User: The target is a DUF3297 family protein from Limnohabitans.

Target sequence: MTDTTRPELPDHLSIDPRSPHFVAAIFEHDIGIRFNGKERADVEEYCISEGWIKVPAGKTVDRKGNPLMLKLKGKVEAFYK

Starting nanobody, numbered sequentially: QVQLVESGGGLVQAGGSLRLSCAASGYTSGIKLMGWYRQAPGKERELVAGINIRYGSTYYADSVKGRFTISRDNAKNTVYLQMNSLKPEDTAVYYCAALSGERGFKMYWGQGTQVTVSS

Structure prediction before any mutation:
Amino acid sequence: MTDTTRPELPDHLSIDPRSPHFVAAIFEHDIGIRFNGKERADVEEYCISEGWIKVPAGKTVDRKGNPLMLKLKGKVEAFYK
Amino acid sequence: QVQLVESGGGLVQAGGSLRLSCAASGYTSGIKLMGWYRQAPGKERELVAGINIRYGSTYYADSVKGRFTISRDNAKNTVYLQMNSLKPEDTAVYYCAALSGERGFKMYWGQGTQVTVSS
């Protein structure tokens, strides 16, 4: 709250550098994600307009050893911390 | 709260190799991604390579794929960039970056290390 810089948060954001949604805005702010009214610390990708987040599926990995991601549908809010 | 220190830059002839290192300290438990960006004079900073710290999956820009390898040392919070078959167009300041996601999304940057590739 003490940082008054307030550009509009992106609708779609990913922390995966392979994603086209890896956006420089993540570099400039401490951002929180709330899913269905509850803050989550494990969000690696969100889309507000489509209403989903992607979170790691625990220890589950795909055939190449990459973590499997769960896509959870619900109300997504992004906010400054 | 995360400090990144790069090393390993220098002057090398085209076709040569360099190995960059980036050591992370401070609150390293929240780091999800580490990687290397570079910025040549008059150009925008670009992502070169990245690694997911927990799972080890990697990313490479097309311009370096097959020539550069990112890796990590699990015990030391250190990532490396092995740069082979260097070209003059690889000349840039190389920055280590770390993405912390434990209490939000925040990118931390090192001070940069110069890589110069002469023909």

Advisor: Every structure and binding outcome discussed here is a computational prediction, not a measurement.

User: Should I worry that R103->N in the binder might wreck binding?

Advisor: No, predicted binding stays about the same. Neither the starting design nor this CDR3 variant settles into a reliable pose, so there are no contacts to compare.

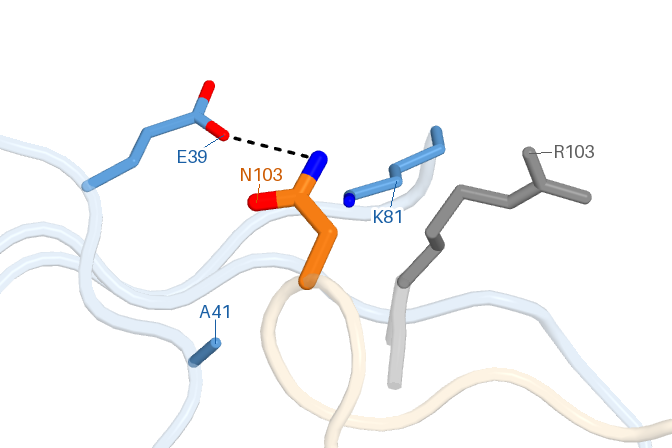
R103->N near target E39, A41 and K81, with the old side chain gray, the new one orange and target residues blue. These views use one predicted model apiece and draw its polar contacts as dashes; the text counts only contacts that most of the models share.

User: What would you anticipate from L33->I + Y59->V?

Advisor: Essentially no predicted change. With a branched isomer in CDR1 and a smaller side chain in CDR2, the binder's placement remains uncertain.

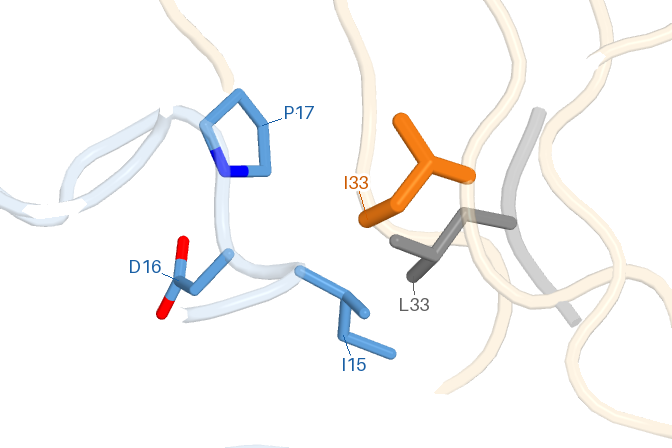
L33->I near target I15, D16 and P17.

User: How does L99->M + G104->A bind compared with the best design so far?

Advisor: About equally in the prediction. These modest CDR3 swaps still yield no dependable pose.

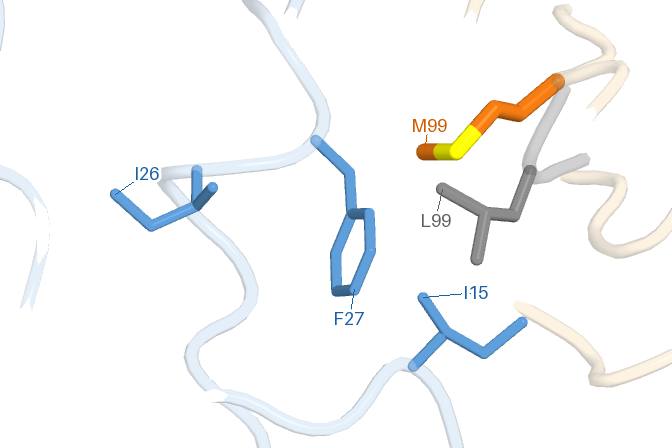
L99->M near target I15, I26 and F27.

User: Would E102->V + K106->R make the binder better?

Advisor: Probably not; predicted binding looks unchanged. A pose does emerge, with V102 grazing target A41 and R106 against target H29 and D30, but it brings no clear advantage.

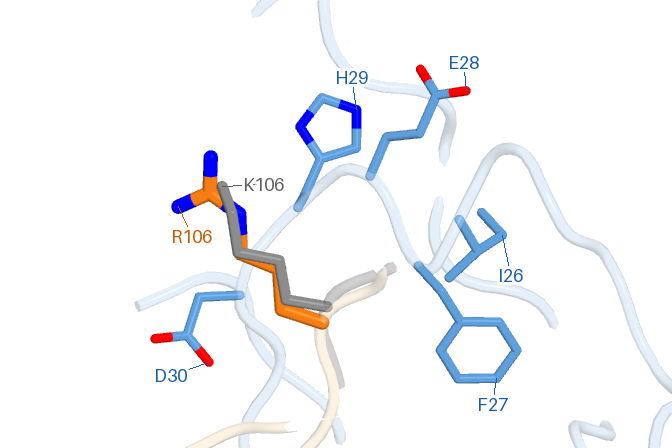
K106->R near target E28, H29 and D30.

User: Does R103->Y gain or lose affinity?

Advisor: Neither, by prediction. Y103 forms a backbone hydrogen bond to target K81, which needs no particular side chain.

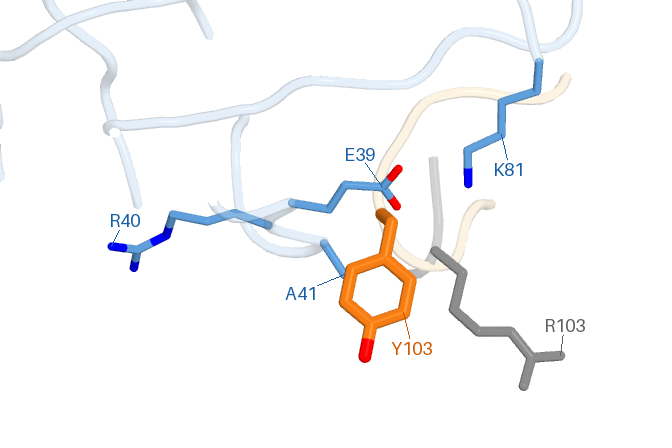
R103->Y near target A41 and K81, with the old binder laid onto the new pose.

User: Which way does affinity move with L33->I + F105->V?

Advisor: It is predicted to hold level. Binder I33 meets target I15, while V105 touches target F27 and pairs backbones with I31. None of these swaps is kept, so the starting design remains the best so far.

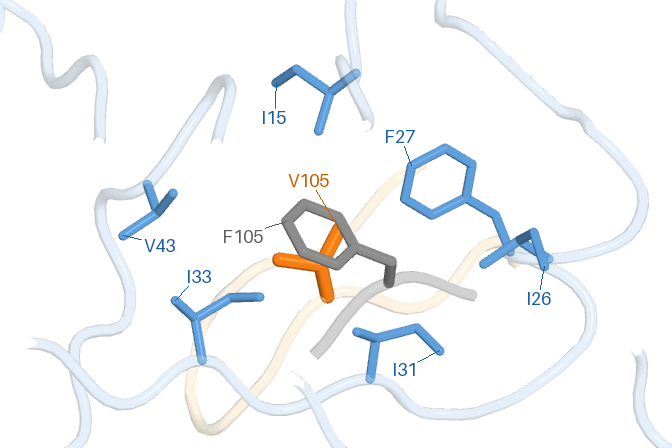
F105->V near target I15, F27 and I31.

User: Could Y55->H + K106->T damage binding?

Advisor: The prediction leaves it about where it was. Neither the smaller CDR2 ring nor the uncharged CDR3 residue finds a defined place on the target.

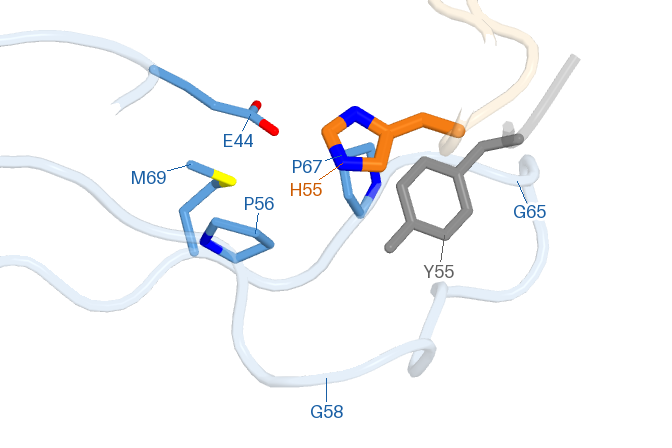
Y55->H near target E44, P56 and P67.

User: What do you expect from Y55->F + F105->Y?

Advisor: A large predicted improvement, making this the best design so far. The previously unsettled binder now rests F55 against target P56, K59 and P67. Y105 nestles among target I15, F27, I31, I33, A41 and V43, makes backbone hydrogen bonds with D30 and I31, and bonds to the backbone of A41 and V43.

Tyrosine plausibly suits this pocket because its ring covers nonpolar side chains while its hydroxyl reaches polar backbone. The swaps come together, though, so neither gets sole credit.

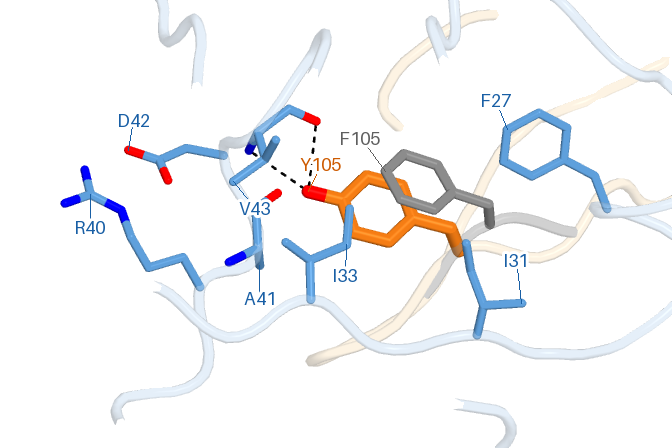
F105->Y near target F27, I31, A41 and V43.

User: How does L33->H + M107->I compare with that design?

Advisor: It is predicted to bind more tightly, and both swaps carry forward. Binder H33 keeps leucine's contact with target I15 and adds P17. I107 retains methionine's backbone pairing with target F27, trading contact with F22 for E28.

Binder K32 and R54 also gain hydrogen bonds to the target backbone at A41 and G58, though Y105 loses its bond to D30. The benefit may come from the loops seating better overall.

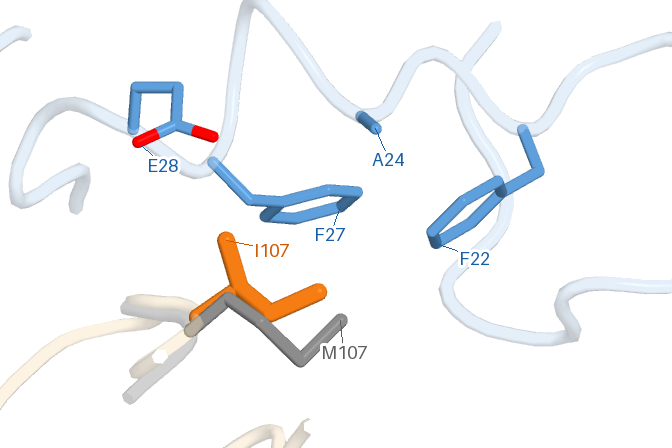
M107->I near target F22, F27 and E28.

User: Would R54->A + Y105->V be an improvement?

Advisor: No, predicted binding is far worse. A54 loses arginine's hydrogen bond to target G58 and only brushes K59. V105 keeps the backbone pairing with target I31, but no longer reaches I33, A41 or V43. Binder K32 and H33 also slip off target I15. An underfilled pocket is a likely contributor.

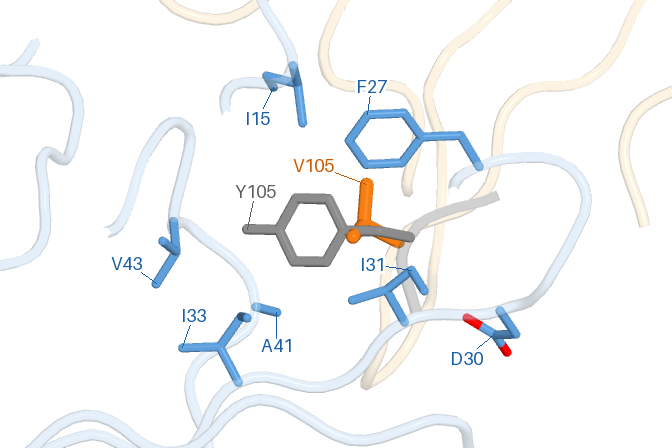
Y105->V near target I31, I33, A41 and V43.

User: Does G101->Q gain or lose affinity?

Advisor: It gains predicted affinity and becomes the best design so far. Glycine hardly reaches target A41, whereas glutamine has a side chain to lay against it. Binder G104 gains a hydrogen bond to target D30, and Y105 gains one to the D42 backbone while losing packing against I31. This lone swap may help by steadying CDR3.

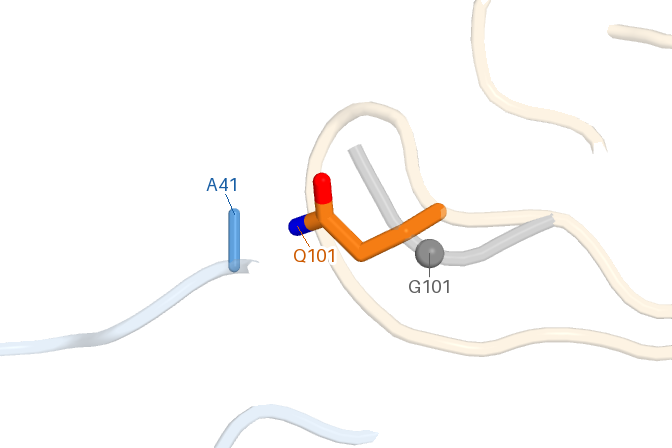
G101->Q near target A41.

User: Does affinity rise or fall with G104->W + Y105->W?

Advisor: It falls sharply in the prediction, and the binder no longer has a credible pose. G104 had bonded to target D30 through its backbone, with Y105 filling the pocket. Two adjacent tryptophans are probably too bulky here, although either could be responsible.

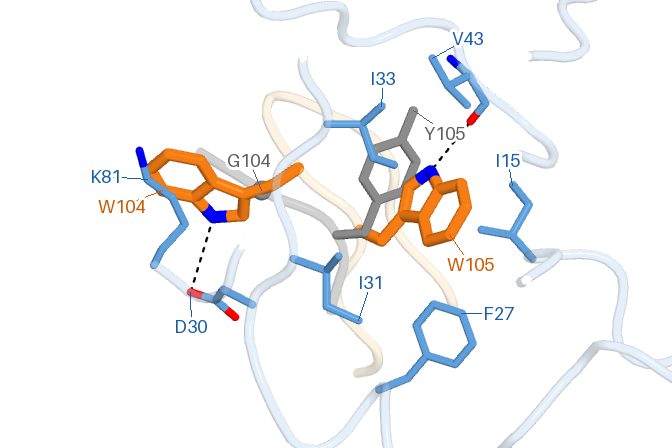
G104->W + Y105->W near target F27, D30, I31 and V43.

User: Should I be concerned about Y105->F + K106->G?

Advisor: Yes, binding is predicted to worsen greatly, and the pose shifts. F105 touches many target residues, now including L13, E44 and Y46, but loses tyrosine's hydrogen bonds. G106 gives up lysine's bond to the target E28 backbone and its contact with D30.

New salt bridges to target E28 and E44 do not compensate. This suggests that the original hydrogen bonds hold the loop in a way that nonpolar contact cannot.

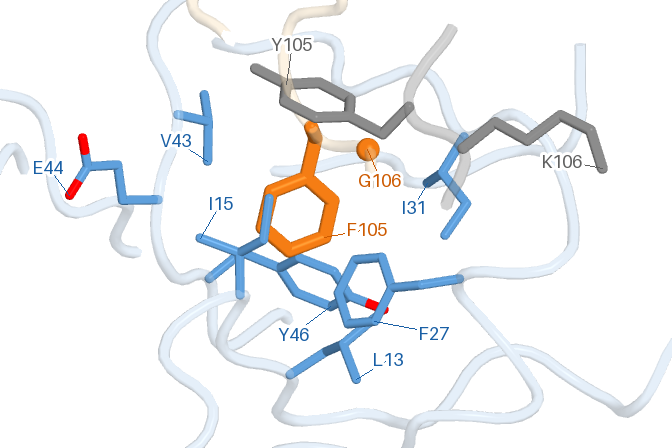
Y105->F + K106->G near target L13, F27, V43 and Y46.

User: What outcome would you anticipate for E102->S + Y105->T?

Advisor: A predicted decline. E102 had no lasting contact, and S102 only skims target A41. T105 keeps contact with target F27 and the I31 backbone, but loses I15, I33 and the bonds to A41, D42 and V43. Threonine has a hydroxyl, but presumably lacks the reach to place it where tyrosine does.

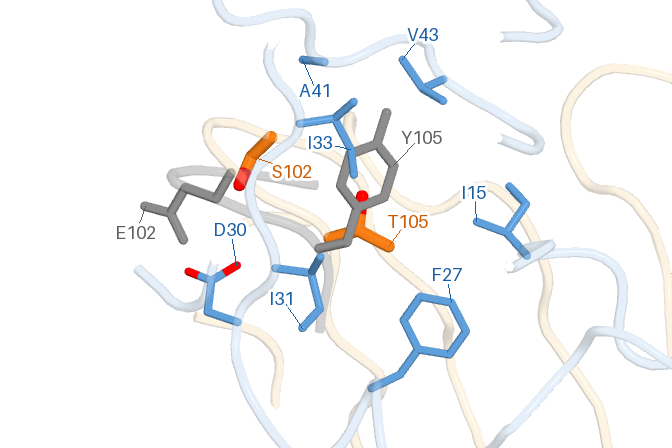
Y105->T + E102->S near target F27, I31, A41 and V43.

User: How does N52->R + F55->W bind relative to the best design so far?

Advisor: More tightly, according to the prediction, so both CDR2 swaps are kept. N52 only skirted target E44 and P67, while the longer, positive R52 rests on P67 and forms a salt bridge with D16.

W55 keeps phenylalanine's contacts with target P56, K59, V61, P67 and M69, trades T60 for E44, and hydrogen-bonds to the G58 backbone. Its broad ring carries an NH donor that phenylalanine lacks. Either swap could account for the gain.

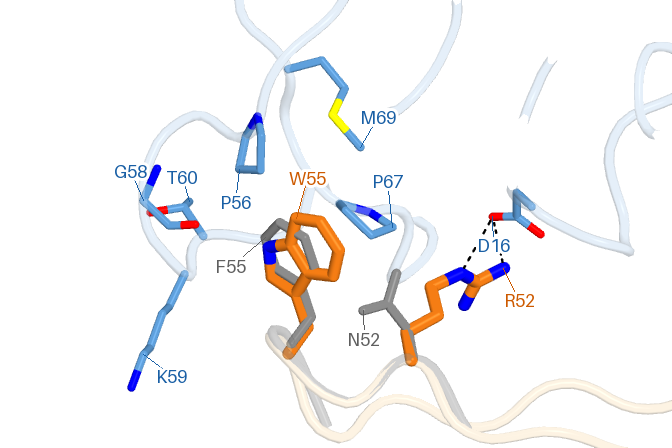
N52->R + F55->W near target D16, P56, G58 and P67.

User: Would H33->Y + K106->V make the binder better?

Advisor: Probably not; it is predicted to be worse. Y33 keeps histidine's contacts with target I15, D16 and P17 and adds a hydrogen bond to E44. However, V106 loses lysine's bond to target E28 and scarcely meets D30, while binder R54 lets go of P56 and G58. Removing a positive side chain beside acidic residues may outweigh the new bond.

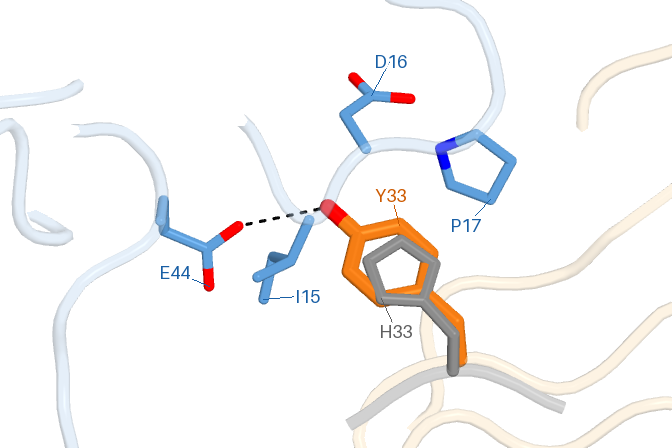
H33->Y near target I15, D16, P17 and E44.

User: Does Y59->H + Y105->V gain or lose affinity?

Advisor: It loses a great deal of predicted affinity. H59 keeps target R18 but loses P17, and binder R52 ends up near the like-charged R18. V105 again gives up target I33 and V43, along with tyrosine's bonds to A41, D42 and V43. Both variants that replace this tyrosine with valine fare badly, pointing to that swap without isolating it.

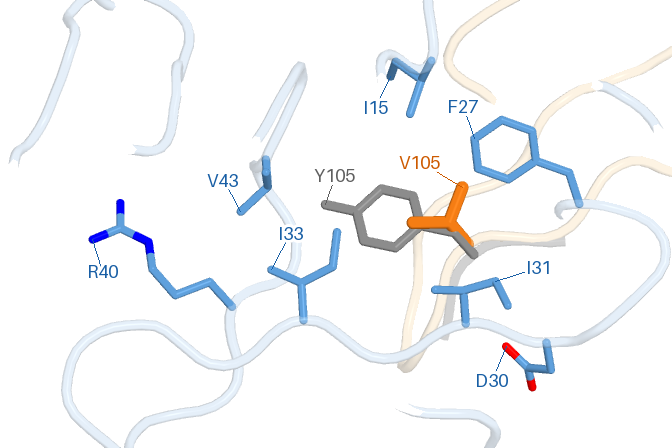
Y105->V near target I15, F27, I33 and V43.

User: Which way does G104->S + K106->G take affinity?

Advisor: Downward, in the prediction. S104 still hydrogen-bonds to target D30, as glycine's backbone did, and also touches K81. G106 loses lysine's hold on target E28 and D30, and Y105 loses its bonds to D30 and D42. A missing lysine and a constraint on the glycine's flexibility could each unsettle the loop.

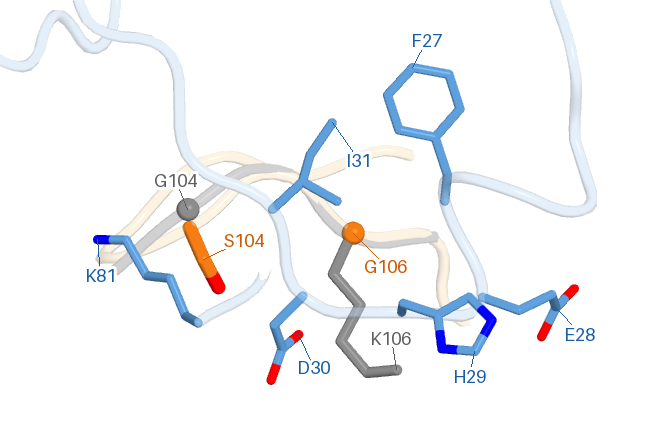
G104->S + K106->G near target E28, D30 and K81.

User: Which design is best overall, and what does this target want?

Advisor: The best carries L33->H + N52->R + Y55->W + G101->Q + F105->Y + M107->I. It has a confidently modelled interface and is predicted to bind far better than the start.

Its sequence: QVQLVESGGGLVQAGGSLRLSCAASGYTSGIKHMGWYRQAPGKERELVAGIRIRWGSTYYADSVKGRFTISRDNAKNTVYLQMNSLKPEDTAVYYCAALSQERGYKIYWGQGTQVTVSS

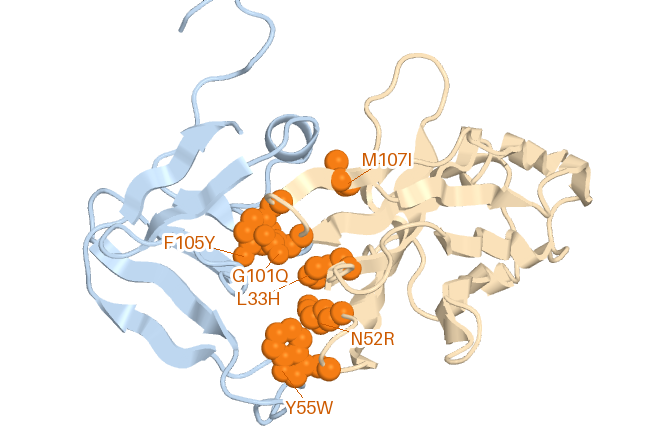
The final complex, with the target pale blue, the binder pale orange and side chains that differ from the start as orange spheres.

The predictions favor tyrosine at binder position 105, with its ring among target I15, F27, I33 and V43 and hydrogen bonds to the backbone from A41 to V43. Around it, they favor glutamine at 101 against target A41, glycine at 104, and lysine at 106 beside target E28 and D30. Backbone pairing of binder 105 and 107 with target I31 and F27 secures this loop.

Beyond CDR3, the favored design has histidine at 33 over target I15 to P17, arginine at 52 facing target D16, and tryptophan at 55 on the patch around target P56 and P67. Binder R54 holds the target G58 backbone, and Y59 covers target P17 and R18.

The predictions argue against shrinking Y105 or removing its hydroxyl, crowding 104 and 105 with tryptophans, and stripping K106 from the established interface. Those warnings all come from paired swaps, so each position's individual share remains an inference.